Our starting design is a helical minibinder of 93 residues, which lays its first and third helices against the strands and neighbouring loops of an Hsp20/alpha crystallin family protein from a Candidatus Lokiarchaeota archaeon. Every structure and binding effect here is computed rather than measured.

Here is the target: MSELLEEEKSSEKELEKDKPSKLIAYPQICAMENEDGTGFDIEFQLPGVDKDTIKLKMDDEYIYITGETDTVKYAGFYNLCCPVEPKKAKTSYKEGLLKIHVPYKEIEMHTIDVKIE

And here is the starting binder: QRRQELQQRFLQRLILADEEKESMSKGQLEEVLRNIAAEVFLEAGEEEFDAFFRMIRSAARVFFDEDFDDDEIVQIVEEARREAEEELERRRQ

Computed backbone of the complex, before any changes:
Amino acid sequence: MSELLEEEKSSEKELEKDKPSKLIAYPQICAMENEDGTGFDIEFQLPGVDKDTIKLKMDDEYIYITGETDTVKYAGFYNLCCPVEPKKAKTSYKEGLLKIHVPYKEIEMHTIDVKIE
Amino acid sequence: QRRQELQQRFLQRLILADEEKESMSKGQLEEVLRNIAAEVFLEAGEEEFDAFFRMIRSAARVFFDEDFDDDEIVQIVEEARREAEEELERRRQ
């Protein structure tokens, strides 16, 4: 009767029979270069998600986000096309919309004038 | 559609592994990650291997940067790819 349940339970948390897994949904994303050309403005649609459940991880090329409601778990993974500086990211969340502003990574510490011939 | 569905299932499995990792040894976590990756490669098919290799490596870096360095992650994902290649070859003959 329960041998299959025992195998699942020993391997993963979601093996609990009386605790249905939440539906996994992919959040809609919009990412654009900001008006100043200094970085990205990114928006995630996370309707109904409690701010305290949002996990946002970034490195200089990738962004990962999760967040959940009582019935849905959002999970998204995205490649940013240009390197960014995650330590300078600024975020805000209201009414199911997570906004992220992240500047590009500084590429050179010194610049030179390039002459056009 | 099919690529997106596979990506979502992959992310779900990574989320579960991340939630469980504090109860695992490093070796156990490596095995879990390798198994997840191998199943993804196998379902994706050989034409998708390069794209999924990059995605899996990148996601693993985001989730498990405190557990594995980049070389270890690449090795795990390469082993998973190899396991999937062997299984696909086995299925042909």
């Amino acid at each position: 009767m329960s041998e299959l349940l025992e195998e699942e339970k020993s391997s993963e948390k979601e093996l609990e029979k009386d605790k249905p897994s939440k539906l996994i949904a992919y959040p809609q994303i919009c990412a654009m270069e900001n008006e100043d050309g200094t970085g990205f403005d990114i928006e995630f649609q996370l309707p109904g998600v409690d701010k305290d459940t949002i996990k946002l991880k970034m490195d200089d090329e990738y962004i990962y986000i999760t967040g959940e409601t009582d019935t849905v778990k959002y999970a998204g993974f995205y490649n940013l096309c240009c390197p960014v500086e995650p330590k300078k990211a600024k975020t805000s969340y209201k009414e199911g919309l997570l906004k992220i502003h992240v500047p590009y990574k500084e590429i050179e510490m010194h610049t030179i004038d390039v002459k056009i011939e | 559609q099919r690529r997106q569905e596979l990506q979502q299932r992959f992310l779900q499995r990574l989320i579960l592994a991340d939630e469980e990792k504090e109860s695992m040894s490093k070796g156990q976590l490596e095995e879990v990650l390798r198994n997840i990756a191998a199943e993804v490669f196998l379902e994706a098919g050989e034409e998708e291997f390069d794209a999924f290799f990059r995605m899996i490596r990148s996601a693993a870096r985001v989730f498990f940067d405190e557990d594995f360095d980049d070389d270890e992650i690449v090795q795990i994902v390469e082993e998973a790819r190899r396991e999937a290649e062997e299984e696909l070859e086995r299925r042909r003959q």

On helix 1, the binder's Leu11 rests on the target's Ala75, Gly76 and Phe77, and its Glu19 pairs with target Lys73. On helix 3, its Val62 and Phe63 meet target Tyr64, and its Arg61 pairs with target Asp59. Each step edits the best binder so far, which we call the baseline.

We begin on helix 3 with Ala59Met and Phe63Met. Ala59 has no lasting contact, while Phe63 lies against target Tyr64. The variant is predicted to bind more tightly, and becomes the baseline. The pose shifts: Met59 takes over target Phe77 from the binder's Met55, and Met63 keeps Tyr64 while adding a backbone hydrogen bond to target Lys57. Flexible, oily chains may suit these aromatic rings, though neither edit is tested alone.

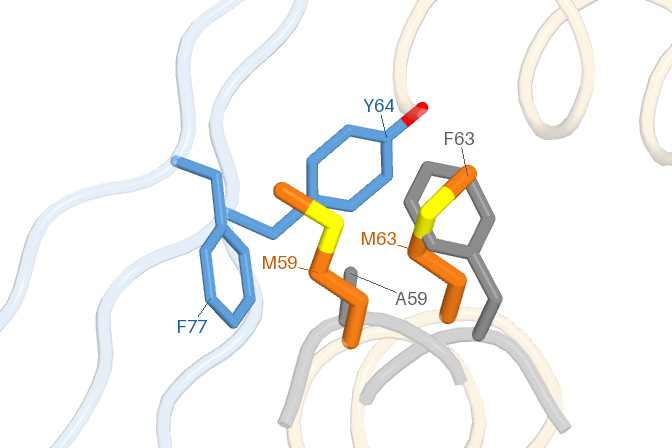
Phe63Met and Ala59Met, with old side chains gray, new ones orange, and the target's Tyr64 and Phe77 blue. Each close-up shows one of several predicted models, with close polar atoms joined by dashes; the text goes by what most predictions agree on, which may be fewer bonds.

Next, Ser58Thr and Met63Pro replace a serine touching target Tyr62 and the methionine we just placed on Tyr64. Predicted affinity sinks far below the baseline, and we keep neither. No reliable pose emerges. Proline lacks an amide hydrogen and may distort helix 3, but that is only an inference.

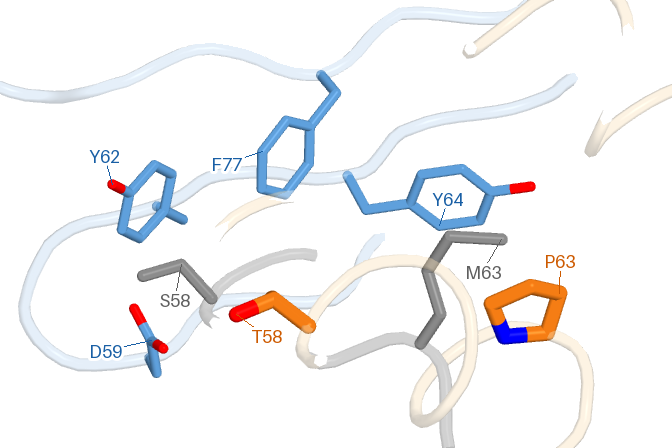
Ser58Thr and Met63Pro, with target Asp59, Tyr62, Tyr64 and Phe77.

On helix 1 come Ile15Val and Leu16Arg. Ile15 sits against target Lys73 and Ala75, while Leu16 only grazes target Ser21. The pair leaves us a much stronger predicted binder, and both carry forward. Val15 keeps Lys73, both new residues meet target Ile24, and Arg16 hydrogen-bonds to the backbone of target Lys22. Arginine's long stem and polar tip plausibly help fasten this loop.

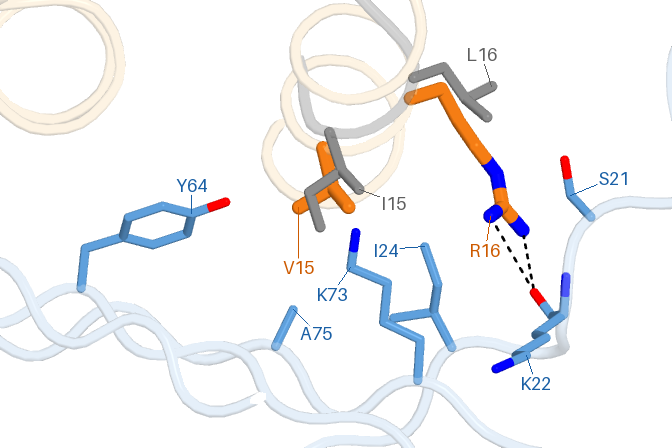
Ile15Val and Leu16Arg, with target Ser21, Lys22, Ile24, Tyr64, Lys73 and Ala75.

Leu29Ala, in helix 2, and Asp69Ser, in a loop, change residues with no regular target partner. The model suggests lower affinity, so the baseline stands. Neither new residue engages the target, yet the binder loses hydrogen bonds to target Lys57 and Tyr62. Perhaps trimming the leucine loosens the support behind helix 3.

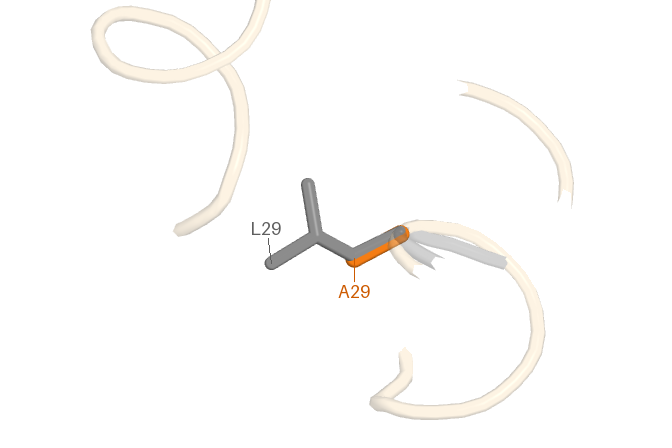
Leu29Ala, with the old binder overlaid on the new pose and no target residue nearby.

Now take Gln8Arg, Val15Tyr, Asp18Gln and Arg61Ala. Gln8 holds target Tyr26, Val15 touches target Ile24 and Lys73, and Asp18 and Arg61 form salt bridges with target Lys55 and Asp59. The modelled complex binds far less tightly, and we drop the set. Tyr15 reaches target Thr66 and Ala75, and Gln18 bonds to target Tyr64, but those bridges vanish, along with hydrogen bonds to target Lys22 and Lys57. Crowding and lost charge pairing may both contribute.

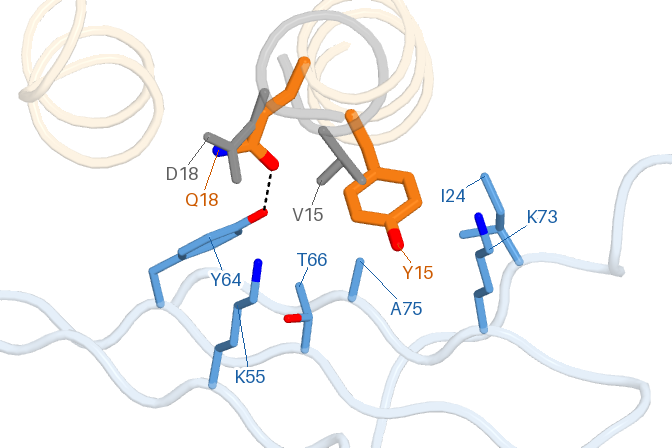
Val15Tyr and Asp18Gln, with target Ile24, Lys55, Tyr64, Thr66, Lys73 and Ala75.

The next step combines Leu11Met, Gln12Tyr, Glu19His and Ser58Ala. Leu11 nestles among target Tyr26, Tyr64, Gly76 and Phe77; the others meet target Ile24, Lys73 and Tyr62, respectively. Computed affinity falls well below the baseline, which stays. In a shifted pose, Met11 retains only Tyr26 and Phe77, Tyr12 moves to Tyr26, His19 trades a salt bridge for a hydrogen bond, and Ala58 loses its hydrogen bond. The binder's Arg16 also releases target Lys22, so helix 1 may be less well seated.

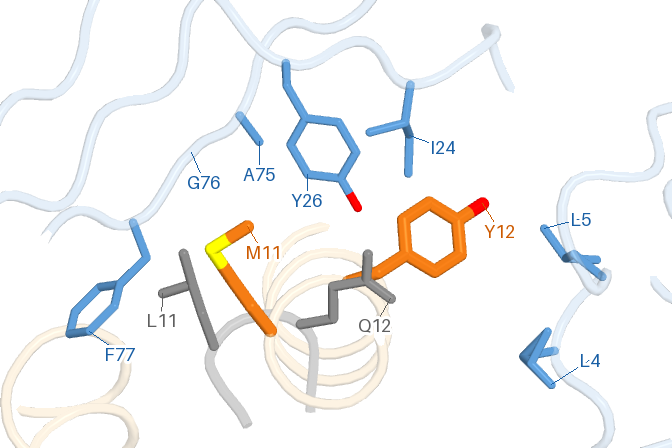
Leu11Met and Gln12Tyr, with target Leu4, Leu5, Ile24, Tyr26, Ala75, Gly76 and Phe77.

Gln12Leu and Ser58Tyr replace the glutamine on target Ile24 and the serine hydrogen-bonded to target Tyr62. They leave the binder much weaker in prediction, and are set aside. Leu12 adds target Tyr26, while Tyr58 touches Tyr62 without the hydrogen bond. The pose moves and the binder's Met63 loses its bond to target Lys57, possibly because the added bulk displaces the helices.

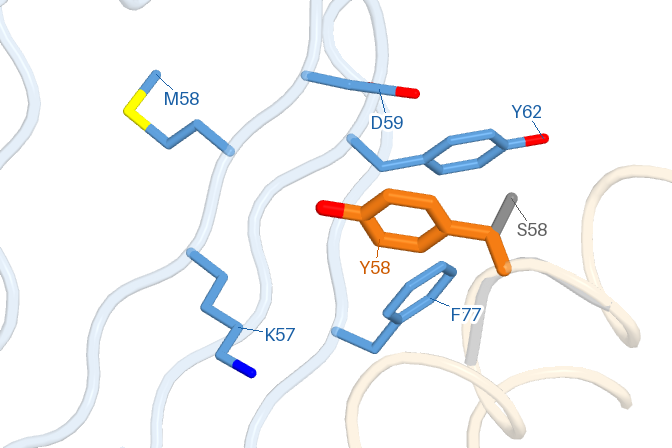
Ser58Tyr, with the old binder overlaid on the new pose, beside target Lys57, Met58, Asp59, Tyr62 and Phe77.

Consider Leu11Ile and Val62Ile. Leu11 occupies its aromatic patch, and Val62 touches target Phe77 and Lys57, with a backbone hydrogen bond to the latter. The model suggests affinity ends up lower, so neither stays. Ile62 spreads onto target Met58 and Tyr64, but the backbone bonds to Lys57 disappear, and Ile11 keeps only Phe77. Branching close to the backbone may fit position 11 poorly.

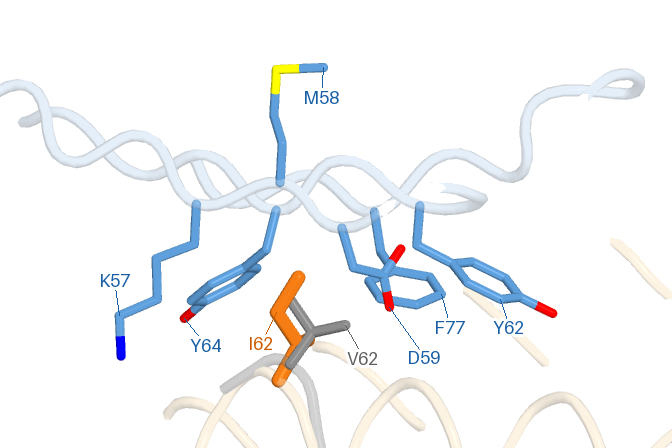
Val62Ile, with target Lys57, Met58, Asp59, Tyr62, Tyr64 and Phe77.

Gln8Arg returns, now with Arg61Lys. Gln8 lies on target Tyr26 with a backbone hydrogen bond, and Arg61 bridges to target Asp59. The complex is predicted to bind about as tightly as before, and we keep the baseline. Arg8 preserves the Tyr26 contacts, while Lys61 loses the bridge. That bridge therefore looks dispensable, turning suspicion for the earlier loss toward Val15Tyr or Asp18Gln.

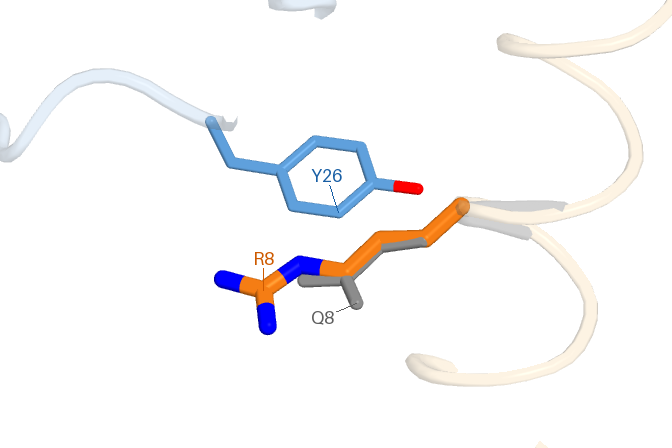
Gln8Arg beside target Tyr26, with the old binder overlaid on the new pose.

Then come Gln12Ala, Glu22Asp, Glu43Gln and Ser58Gly. Gln12 touches target Ile24, Ser58 bonds to target Tyr62, and the glutamates have no settled partners. Predicted affinity rises, and all four enter the baseline. Ala12 keeps Ile24, while Gly58 just brushes target Tyr62 and Phe77. The binder's Leu11 gains target Ala75 and its Arg61 gains a bridge to target Glu61, though its Val62 leaves Phe77. Smaller side chains may let the helices settle, but no single edit can take the credit.

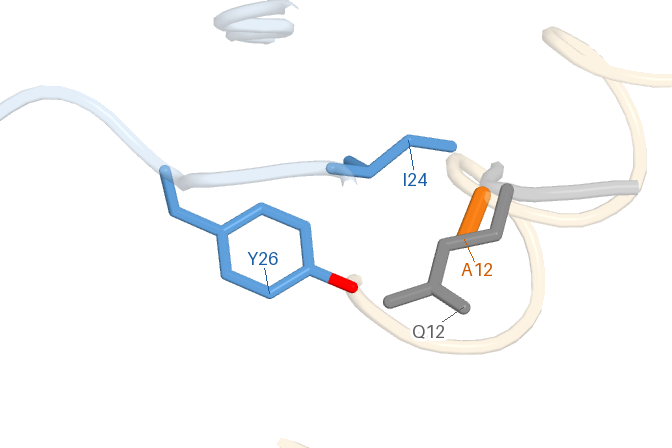
Gln12Ala, with target Ile24 and Tyr26.

Ser23Glu, in a loop, and Leu33Arg, in helix 2, alter residues without persistent target contacts. They leave a far weaker predicted binder, and we discard them. Neither gains a partner, but helix 3 gives up its backbone bonds to target Lys57 and finds new contacts at target Asp60, Tyr62 and Tyr64. A charge replacing a possibly buried leucine could disturb the fold.

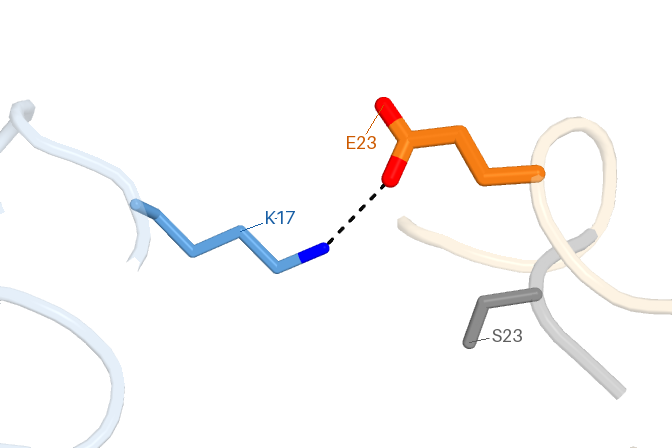
Ser23Glu, with target Lys17.

Gly45Pro and Asp65Pro both fall in loops. Gly45 has no stable contact, while Asp65 forms a salt bridge with target Lys57. The model suggests affinity stays about where it was, and the baseline holds. Pro65 merely skims Lys57, which also loses its bond to the binder's Val62 and has the binder's like-charged Lys21 nearby. A new bridge from binder Arg61 to target Asp60 may compensate.

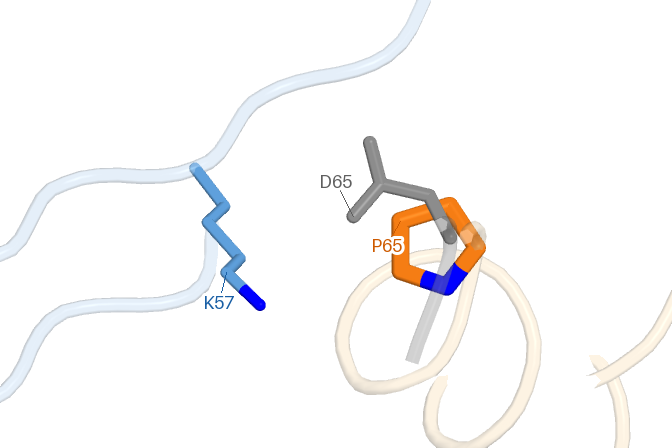
Asp65Pro, with target Lys57.

Val32Leu, Ile73Val, Gln75Glu and Glu83Ile change positions in helices 2 and 4 that lie off the interface. The modelled complex binds about as tightly as the baseline, which we retain. Contacts are unchanged, suggesting that the fold accommodates these substitutions.

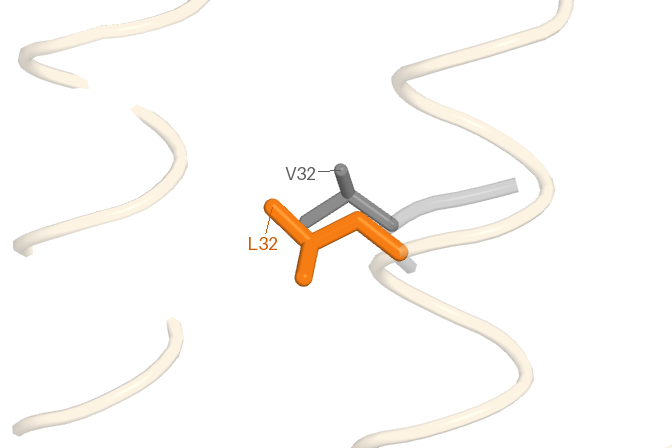
Val32Leu, with no target residue close enough to draw.

With Gln4Leu and Glu48Asp we move to helices 1 and 3, at residues with no firm hold on the target. Expected affinity stays roughly level, and neither is adopted. Both remain unengaged. Elsewhere, the binder's Arg54 gains a backbone bond to target Tyr62 and its Val15 leaves target Tyr64, changes that may offset each other.

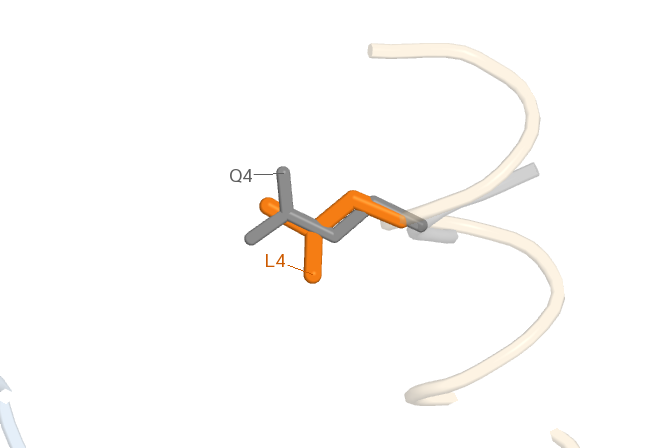
Gln4Leu, with no target residue within drawing distance.

Now we have Leu11Met, Ala12Pro, Arg16Lys and Arg54Tyr. Leu11 spans target Tyr64 and Ala75 through Phe77, Ala12 and Arg16 touch target Ile24, Arg16 bonds to target Lys22, and Arg54 grazes target Tyr62. The edits leave a much weaker binder by prediction, so the baseline stays. Tyr54 bonds to target Glu61, but Met11 loses Tyr64 and Gly76, and Lys16 only brushes target Lys19. Pro12 keeps Ile24 yet may bend helix 1, compounding the lost grip on the loop.

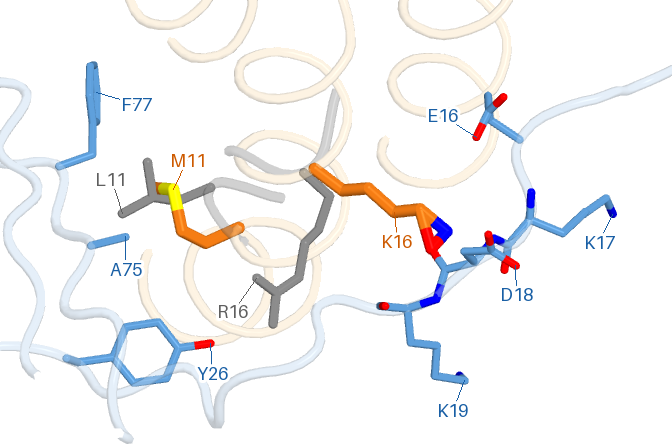
Leu11Met and Arg16Lys, with the old binder overlaid on the new pose, beside target Glu16, Lys17, Asp18, Lys19, Tyr26, Ala75 and Phe77.

Gln4Leu and Glu83Ile reappear as a pair, again replacing residues without lasting target contacts. The model suggests essentially unchanged affinity, and we leave them out. Neither new side chain finds the target, so the extra oily surface presumably has nothing to cover.

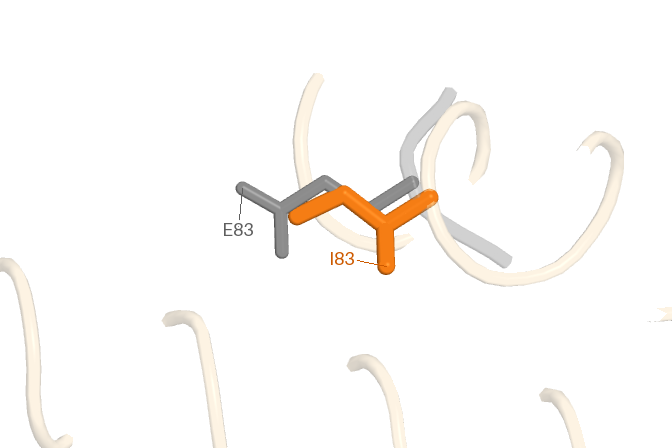
Glu83Ile, with no target residue nearby.

Next are Gln7Trp, Leu11Phe, Ala12Glu and Val62Pro. Gln7 skims target Phe77 beside Leu11's patch, Ala12 meets target Ile24, and Val62 contacts target Lys57, Asp59 and Tyr62. Predicted affinity drops far below the baseline, and none is kept. Phe11 and Glu12 both add target Tyr26, but the binder's Gln8 loses its bond there, Trp7 finds no partner, and Pro62 loses the Lys57 bond. Proline in helix 3 is a plausible culprit, though not an isolated one.

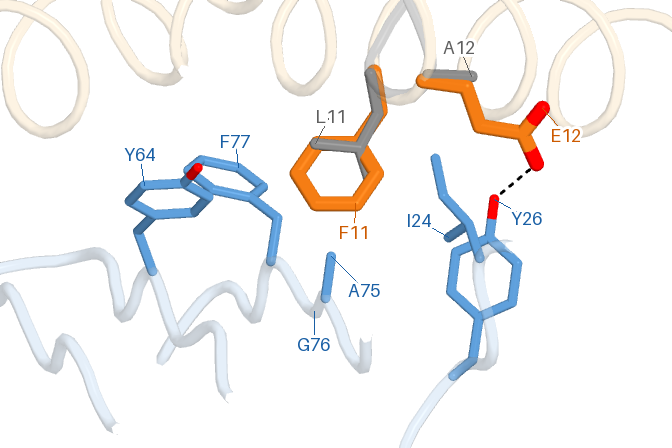
Leu11Phe and Ala12Glu, with the old binder overlaid on the new pose, beside target Ile24, Tyr26, Tyr64, Ala75, Gly76 and Phe77.

Leu11Ile and Met59Gln each change a residue resting on target Phe77. The complex is computed to bind far less tightly, and we keep the baseline. Both still touch Phe77, but Ile11 again loses the rest of its patch, and polar glutamine probably covers the ring less favorably than methionine.

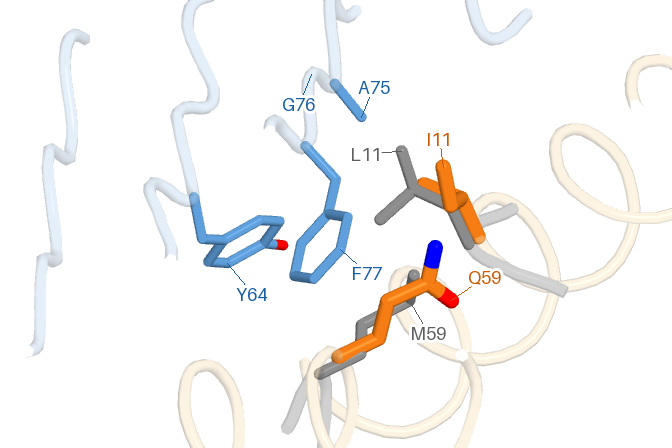
Leu11Ile and Met59Gln, with target Tyr64, Ala75, Gly76 and Phe77.

The best design, then, comes from the tenth step and is predicted to bind far better than the start. It carries Gln12Ala, Ile15Val, Leu16Arg, Glu22Asp, Glu43Gln, Ser58Gly, Ala59Met and Phe63Met, and its interface is modelled with confidence.

Here is its sequence: QRRQELQQRFLARLVRADEEKDSMSKGQLEEVLRNIAAEVFLQAGEEEFDAFFRMIRGMARVMFDEDFDDDEIVQIVEEARREAEEELERRRQ

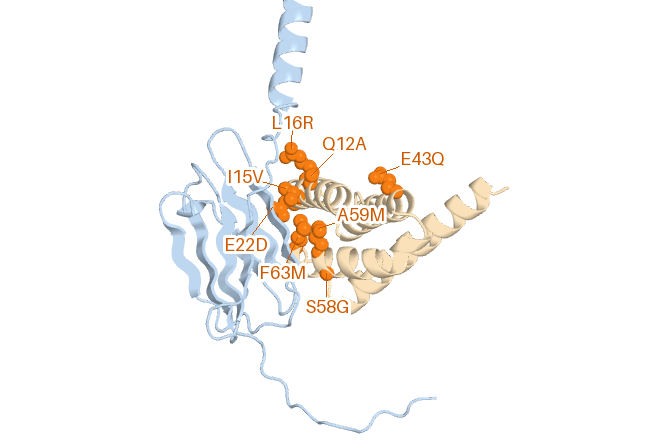
The whole final complex, with the target pale blue, the binder pale orange, and side chains that differ from the start as orange spheres.

So what does this target want? Remembering that edits always came in groups, the predictions favor leucine at binder position 11 and methionines at 59 and 63, covering the surface around target Tyr64 and Phe77. They favor small residues at binder positions 12, 15 and 58, arginine at 16 to reach the backbone of target Lys22, and valine at 62, which joins Met63 in backbone bonding to target Lys57. Around that core, the binder's Gln8 holds target Tyr26, and its Asp18 and Glu19 answer target Lys55 and Lys73, while its salt bridges from positions 61 and 65 look more negotiable. The predictions argue against proline within the contacting helices, bulky rings at binder positions 12, 15 and 58, a polar residue at 59, and replacing the binder's Leu29 or Leu33, which may support the interface from behind.